Client: The target is a DUF427 domain-containing protein from leotiomyceta: MDQWFEEDVPVYGHPKDPYKRIDILHSTRNVKIGIDGVTLADSSAPLFLLETTLRTRYYVPPTSIRWEYLRRSDTRSLCPYKGMANYYHVEVNGKEYRDLVWYYTYPTSESAPIAGYMCFYNEKVDVWVDGEKEKR

The starting design is an 87-residue minibinder: GEEMEELVEKIMEEFEEFLEEMIEETREALEEARENGADAELIEFYAEMLRIFRRALRVYRRNRPRYRRHYRRNYRLFRRLYRRFHR

Backbone model:
């Protein structure tokens, strides 16, 4: 029997949707995130998250984020497979990009690896992987 | 096979090592922020992140058999992803 634990309490996994998949892997590739010519994050220790039917997401360490560009957001959203997401706005050169980056404080045990890592919407930012710019 | 088990253990060991590195890096960032008189919100941000990572490491260690089974079950996929993300 497969068994998951939250803290030291056993947790049995929820029934999986056979068509829903989340795969997370740590990478040594460099990921750089920018907007409007400004670098927001630069890390050689990202997590890559692949979710069924969704584009690859790049989760970066919070220590790699340029904190001066982040602004608090009250937005929260729930993913049944990842948990409750918290958000930040990004402000660059007087322009605000609302809810541009998110992170999970207490992800589900199946997604525990992403806890604390921060992720930008790839479709709204410039992403470089090992110096090669990814198509939005 | 033996090739599969080697990769699975490598992935699991590397992830645990990276969590340990995140804890240390975040602890250092928190200490630096306090020492430099940084904004209270940044100090609290790093303090919370440190708690998050410490918990994540405990959860990861507690669930090692589950993660091992997951990587085994999906070995061919993770082999392709590992090659993609580590070159």
């Amino acid at each position: 029997m497969d068994q998951w634990f939250e803290e030291d309490v056993p947790v049995y996994g929820h029934p999986k949707d056979p068509y829903k998949r989340i795969d997370i892997l740590h990478s040594t590739r460099n990921v750089k995130i920018g907007i409007d010519g400004v670098t927001l994050a630069d890390s050689s220790a990202p997590l890559f998250l692949l979710e069924t039917t969704l584009r690859t997401r790049y989760y970066v360490p919070p220590t790699s984020i340029r904190w001066e560009y982040l602004r608090r957001s009250d937005t929260r959203s729930l993913c049944p497979y990842k948990g409750m997401a918290n958000y930040y706005h990004v402000e660059v050169n007087g322009k605000e990009y609302r809810d541009l980056v998110w992170y999970y404080t207490y992800p589900t045990s199946e997604s525990a690896p992403i806890a604390g890592y921060m992720c930008f919407y790839n479709e709204k930012v410039d992403v470089w992987v090992d110096g090669e710019k990814e198509k939005r | 096979g033996e090739e599969m088990e080697e990769l699975v253990e490598k992935i699991m060991e590397e992830f645990e090592e990276f969590l340990e590195e995140m804890i240390e890096e975040t602890r250092e960032a928190l200490e630096e922020a306090r020492e430099n008189g940084a904004d209270a919100e940044l100090i609290e941000f790093y303090a919370e992140m440190l708690r998050i990572f410490r918990r994540a490491l405990r959860v990861y260690r507690r669930n090692r058999p589950r993660y091992r089974r997951h990587y085994r079950r999906n070995y061919r996929l993770f082999r392709r992803l590992y090659r993609r993300f580590h070159r």

Where does it sit?

Consultant: Its two helices cover a strand region around the target's Leu25 and a patch around its Pro62, Trp67 and Tyr103. All structures and outcomes here are computed, and none has been confirmed by experiment. Mutations are always in the binder, and residues with three-letter names are the target's unless I say otherwise.

Client: The first step changes phenylalanine 45 to tyrosine, arginine 62 to lysine and arginine 66 to histidine. What happens?

Consultant: Predicted affinity decreases sharply. The phenylalanine rests against Pro62, Trp67, Tyr88 and Met118, while the arginines reach Phe5, Trp4 and Glu110. The variant has no reliable placement, and no single mutation can be blamed.

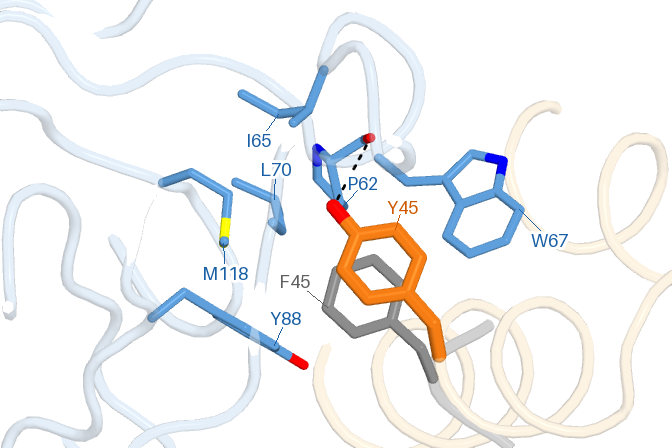
Phenylalanine 45 to tyrosine near Pro62 and Trp67, with the old side chain gray, the new orange and target residues blue. The close-ups each come from a single predicted structure, whose polar contacts are dashed; the description keeps to bonds found in a majority of the models.

Client: And phenylalanine 85 to leucine?

Consultant: It ranks higher and becomes the current lead. Leucine gives up Leu50 but keeps Leu25, Ser27, Phe48 and the backbone hydrogen bonds to Ser27 and Thr28. A smaller hydrophobic group may fit more comfortably here.

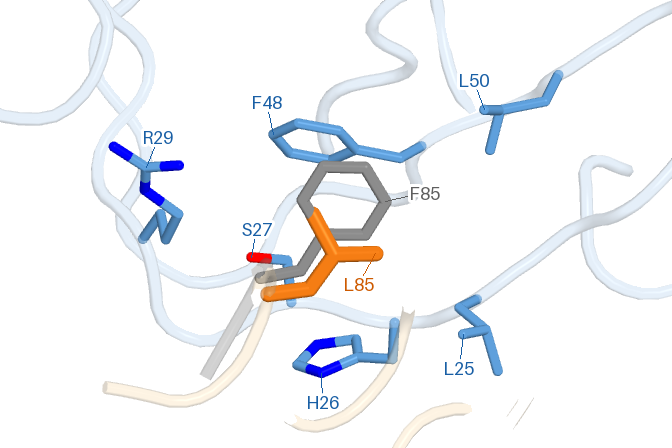
Phenylalanine 85 to leucine beside Leu25, Phe48 and Leu50.

Client: What about phenylalanine 78 to leucine?

Consultant: That is predicted to bind far worse. Both residues touch Asp23 and Leu25, but the binder's tail loses contacts with Thr28. The ring may help position this end of the second helix.

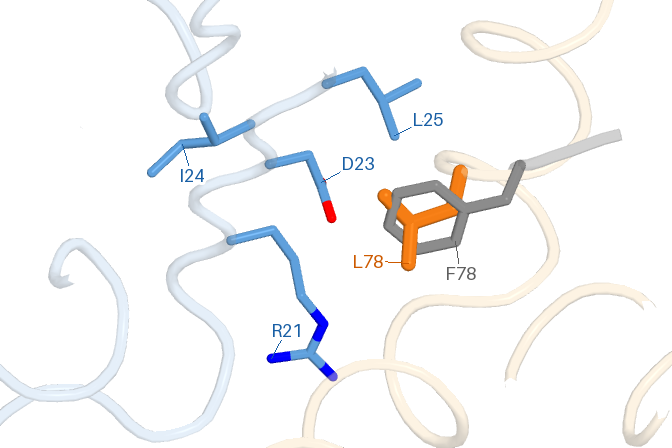
Phenylalanine 78 to leucine near Asp23 and Leu25.

Client: Phenylalanine 53 to tryptophan?

Consultant: It comes out far behind in the prediction. Phenylalanine lies against Pro62, Gly116 and Tyr117, whereas the variant cannot be placed confidently. The double ring is probably too bulky.

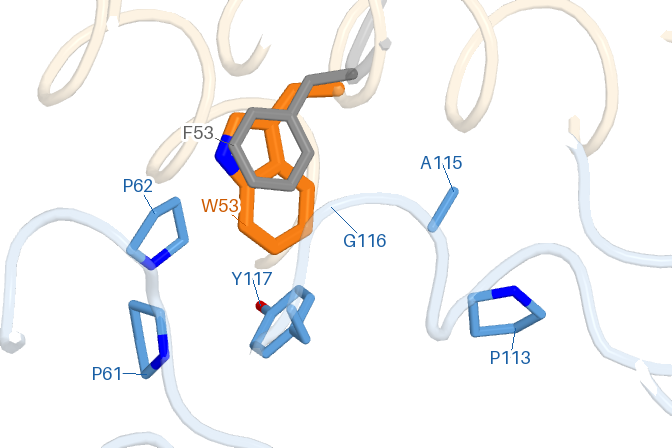
Phenylalanine 53 to tryptophan, overlaid on the earlier pose, near Pro62, Gly116 and Tyr117.

Client: How does leucine 85 to valine fare?

Consultant: Predicted affinity is about unchanged, so leucine stays. Valine makes the same packing and backbone contacts, suggesting that either compact hydrophobic side chain suffices.

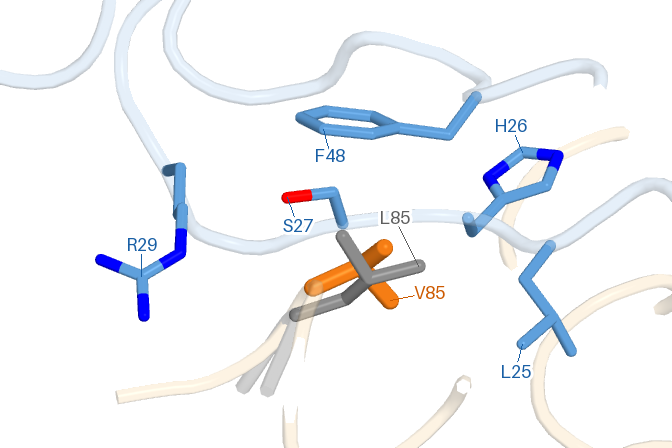
Leucine 85 to valine beside Leu25, Ser27 and Phe48.

Client: And phenylalanine 45 to valine?

Consultant: It ranks much lower. Valine reaches only Trp67, losing Pro62, Tyr88 and Met118. It seems too short to span this patch, and its side chain offers no hydrogen bonds in exchange.

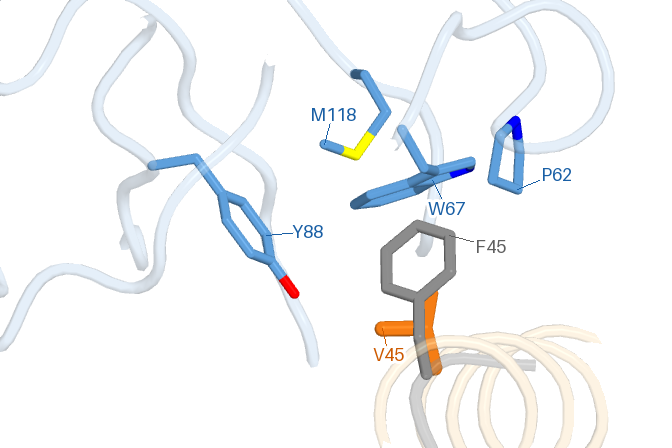
Phenylalanine 45 to valine among Pro62, Trp67, Tyr88 and Met118.

Client: What does histidine 86 to threonine do?

Consultant: Predicted affinity decreases greatly. Histidine, in the binder's tail, leans on Thr28, while threonine only grazes it and His26. Salt bridges to Glu7 and Asp8 also disappear as one to Glu110 forms, so the cause may extend beyond the tail.

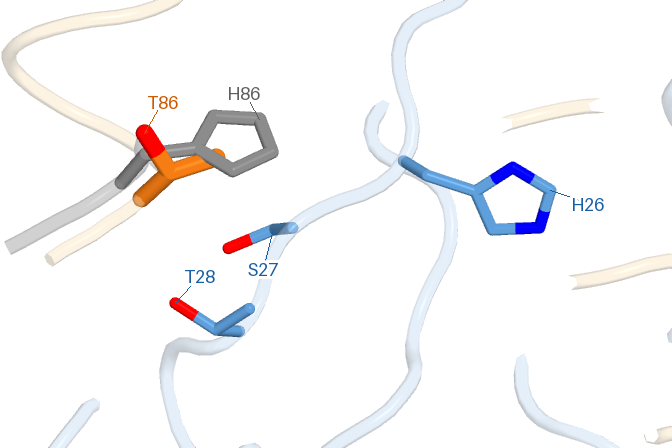
Histidine 86 to threonine near His26 and Thr28.

Client: Methionine 49 to phenylalanine?

Consultant: This is predicted to bind better and is carried forward. The ring keeps Pro62, Tyr103 and Gly116 and adds Met118, plausibly filling the hydrophobic patch more fully. Nearby, the binder's Phe45 gains Leu70 and its Glu48 pairs with Arg72.

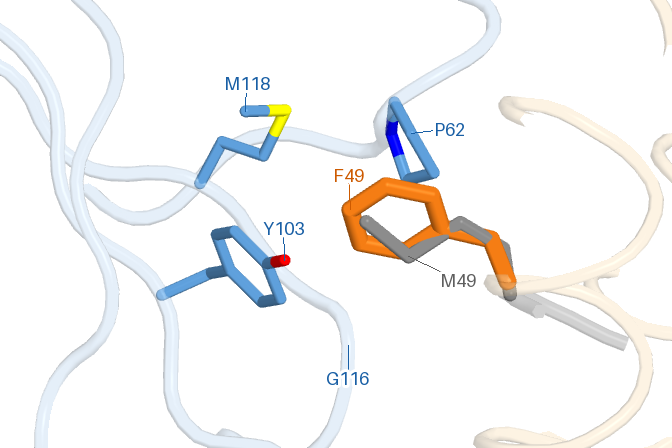
Methionine 49 to phenylalanine among Pro62, Tyr103, Gly116 and Met118.

Client: What about tyrosine 67 to histidine?

Consultant: The design ranks far lower. Tyrosine contacts Ala112 in the current lead, and with the smaller, more polar histidine no dependable complex emerges. That one contact hardly explains so large an effect.

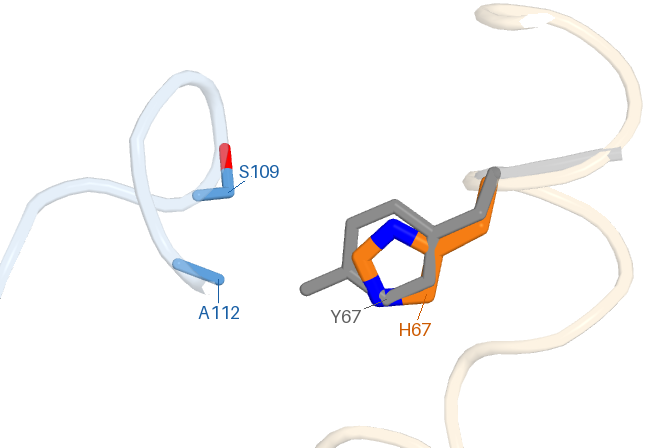
Tyrosine 67 to histidine, overlaid on the earlier pose, near Ser109 and Ala112.

Client: And phenylalanine 49 to tyrosine?

Consultant: Predicted affinity decreases steeply, and the binder's placement becomes uncertain. The only addition is a hydroxyl, which may be crowded or lack a partner among Pro62, Tyr103, Gly116 and Met118.

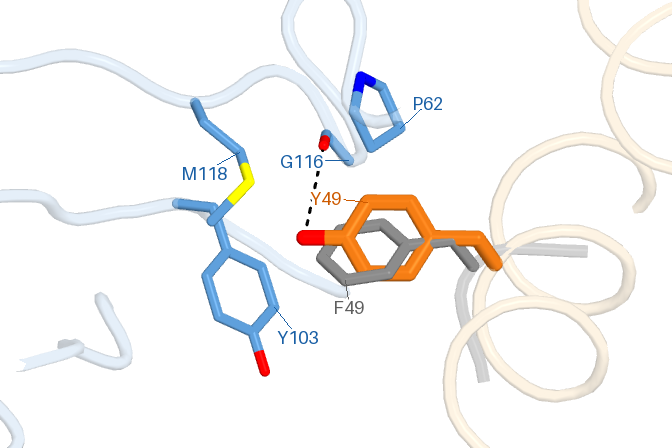
Phenylalanine 49 to tyrosine near Pro62, Tyr103 and Met118.

Client: Isoleucine 52 to leucine?

Consultant: It is predicted to bind much worse. Leucine retains Tyr103, Thr105 and Gly116 but loses Ala115, and the binder's Tyr67 leaves Ala112. The two side chains are the same size, so where they branch probably matters.

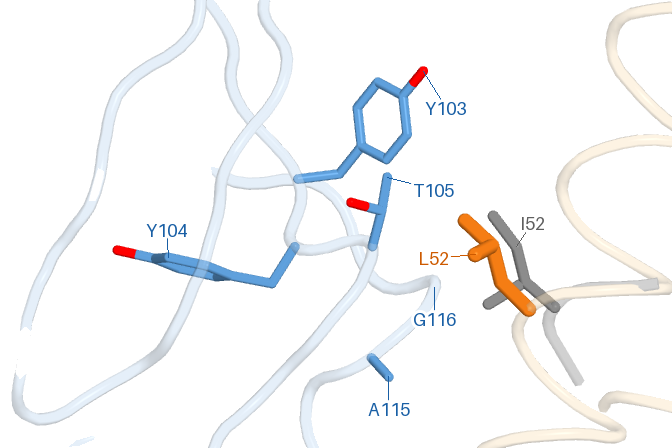
Isoleucine 52 to leucine beside Tyr103, Thr105 and Ala115.

Client: How about phenylalanine 18 to glutamine?

Consultant: Predicted affinity increases, making this the current lead. From the first helix, glutamine still lies against His26 and adds a hydrogen bond to it. An amide may suit that polar ring better than a purely hydrophobic neighbor does.

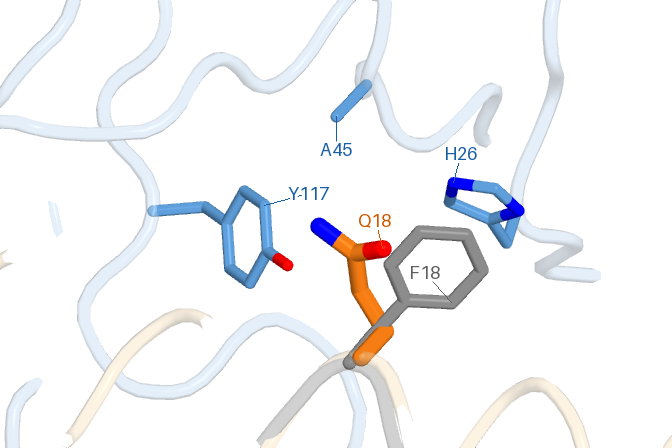
Phenylalanine 18 to glutamine near His26 and Tyr117.

Client: What if one step combines arginine 66 to lysine, tyrosine 71 to phenylalanine and leucine 77 to arginine?

Consultant: It comes out ahead in the prediction, and all three are kept. Where leucine only brushes Asp23, arginine forms a salt bridge, despite the positive Arg21 nearby. Position 66 loses Trp4 and just grazes Ser109, while position 71 goes from no stable contact to skimming Leu25. The salt bridge is a plausible contributor, but it is never isolated. The binder's Gln18 also loses its hydrogen bond.

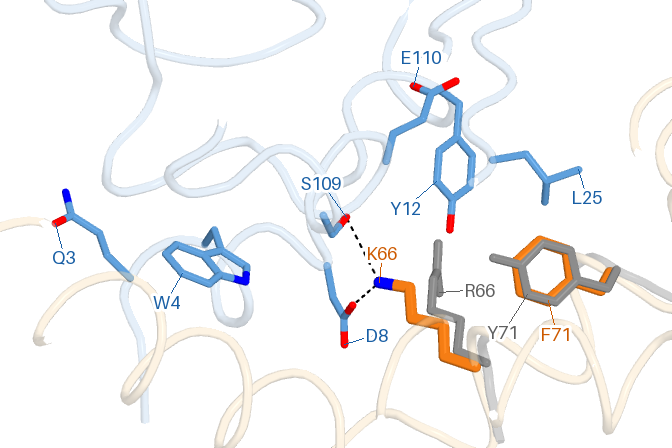
Arginine 66 to lysine and tyrosine 71 to phenylalanine, with Trp4, Leu25 and Ser109.

Client: And glutamate 48 to asparagine, phenylalanine 49 to methionine and leucine 85 to tyrosine?

Consultant: Together they rank far lower. Position 48 loses its hydrogen bond to Tyr103, and position 85 loses Leu25 and its backbone bonds to Thr28. Methionine keeps the ring's neighbors, though it ranks below phenylalanine in the earlier comparison. Each could contribute.

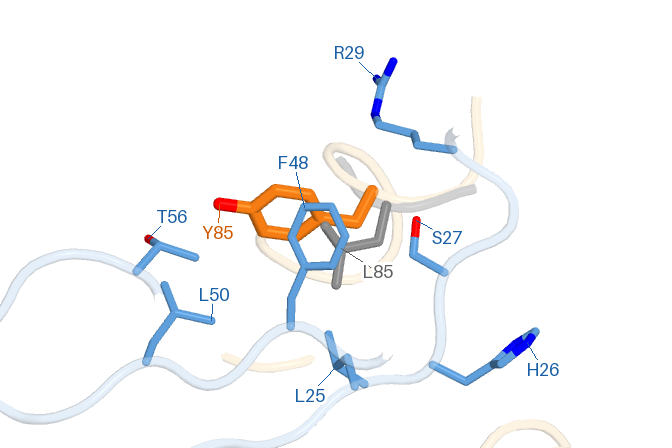
Leucine 85 to tyrosine near Leu25, Ser27 and Phe48.

Client: Leucine 42 to arginine?

Consultant: It ranks about level and is not adopted. Both residues rest on Trp67, so arginine's long carbon stem may substitute for leucine.

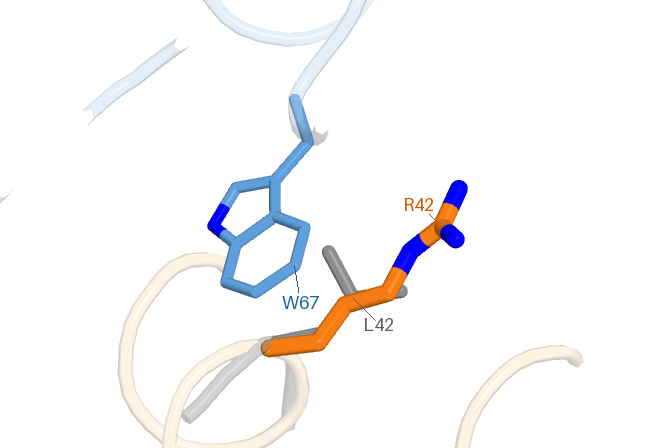
Leucine 42 to arginine beside Trp67.

Client: What does phenylalanine 45 to asparagine do?

Consultant: It is predicted to bind about equally well, and phenylalanine stays. Asparagine loses Pro62, Leu70 and Met118, keeps Trp67 and Tyr88, and hydrogen-bonds to Arg72 and Tyr88. The binder's Glu41 also pairs with Arg72. These polar contacts may repay the lost packing in a way valine cannot.

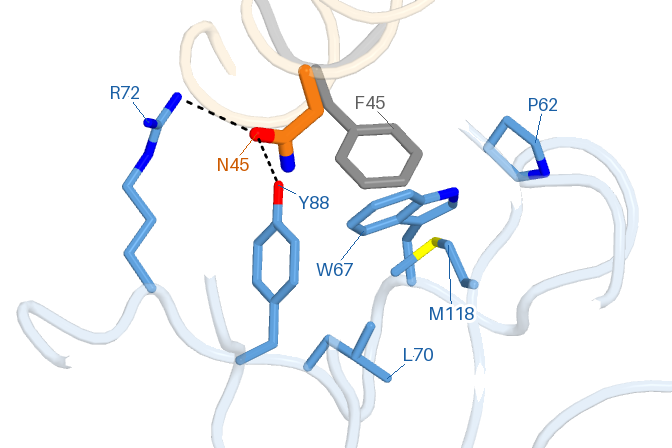
Phenylalanine 45 to asparagine near Trp67, Arg72 and Tyr88.

Client: And valine 59 to methionine?

Consultant: Predicted affinity hardly moves, so valine remains. Neither side chain holds a lasting contact with the target, which probably explains the indifference.

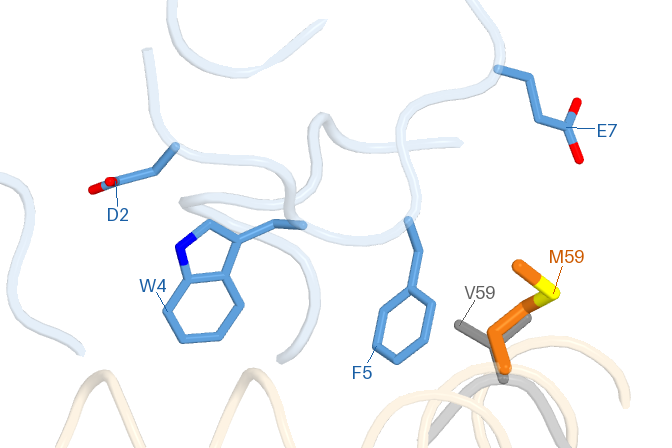
Valine 59 to methionine, with Trp4 and Phe5.

Client: How about phenylalanine 15 to tyrosine, phenylalanine 71 to glutamate and leucine 81 to proline?

Consultant: The combination comes out behind in the prediction. Tyrosine trades Leu25 and His26 for packing and a hydrogen bond at Ala112, glutamate makes no stable contact, and proline loses Leu25 and Leu50. The binder shifts, and its salt bridge to Asp23 breaks. Proline may distort the helix, though its share is unknown.

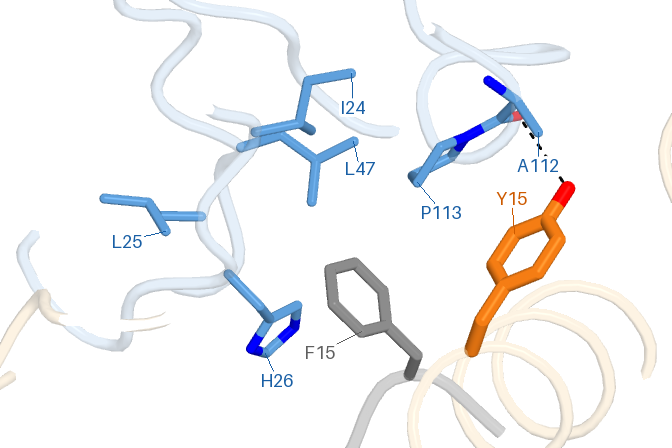
Phenylalanine 15 to tyrosine near Leu25, His26, Ala112 and Pro113.

Client: And glutamate 48 to methionine, isoleucine 52 to proline and arginine 84 to lysine?

Consultant: Predicted affinity decreases. Methionine replaces the hydrogen bond to Tyr103 with packing against it and Tyr88. Proline keeps Thr105 but exchanges Tyr103 and Ala115 for Tyr106, and lysine, like arginine, scarcely reaches Arg29. Lost contacts or helix strain could be responsible, but the effects cannot be separated.

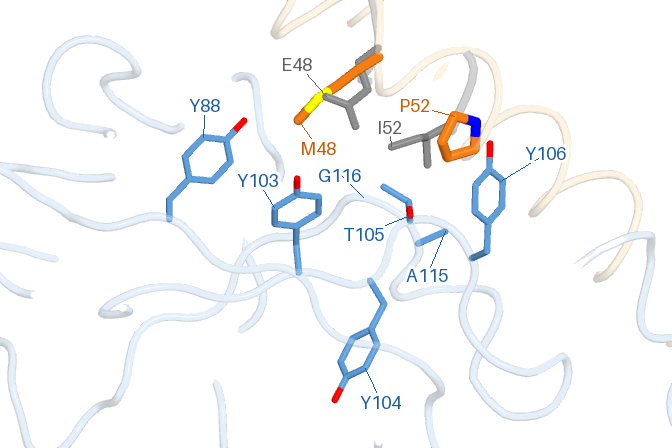
Isoleucine 52 to proline and glutamate 48 to methionine near Tyr88, Tyr103 and Thr105.

Client: Which design is best overall?

Consultant: The one carrying binder residues Gln18, Phe49, Lys66, Phe71, Arg77 and Leu85. It is predicted to bind far better than the start, with a confidently modelled interface. Its sequence is: GEEMEELVEKIMEEFEEQLEEMIEETREALEEARENGADAELIEFYAEFLRIFRRALRVYRRNRPKYRRHFRRNYRRFRRLYRRLHR

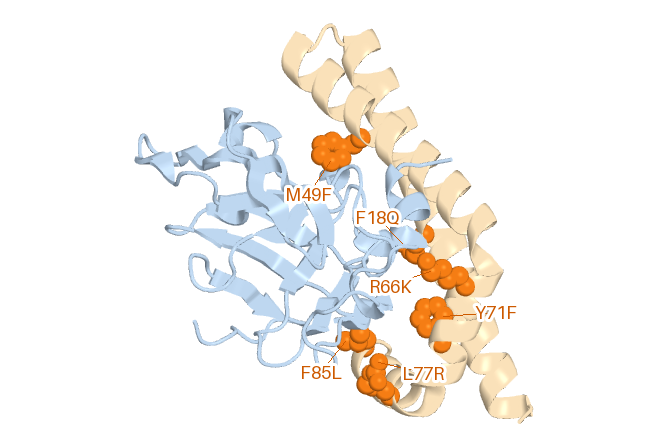
The whole final complex, with the target pale blue, the binder pale orange and side chains that differ from the start as orange spheres.

Client: So what does this target want from a binder?

Consultant: The predictions favor closely fitted hydrophobic groups in two regions. Over Pro62, Tyr103 and Ala115, they favor phenylalanine at binder positions 49 and 53 and isoleucine at 52. Position 45 takes either a broad phenylalanine ring or a hydrogen-bonding asparagine. Along Asp23 to Thr28, they favor phenylalanine at 78, leucine or valine at 85 with its backbone bonds intact, and histidine at 86.

Glutamine at 18 appears to suit His26, and tyrosine at 67 is preferred to histidine. Arginine at 77 complements Asp23, though its support comes from a combined step. Positions 42 and 59 tolerate the substitutions tried.

The predictions argue against extra bulk at 53, a hydroxyl at 49, valine at 45, threonine at 86, leucine at 52 or 78 and, less certainly, proline within the second helix.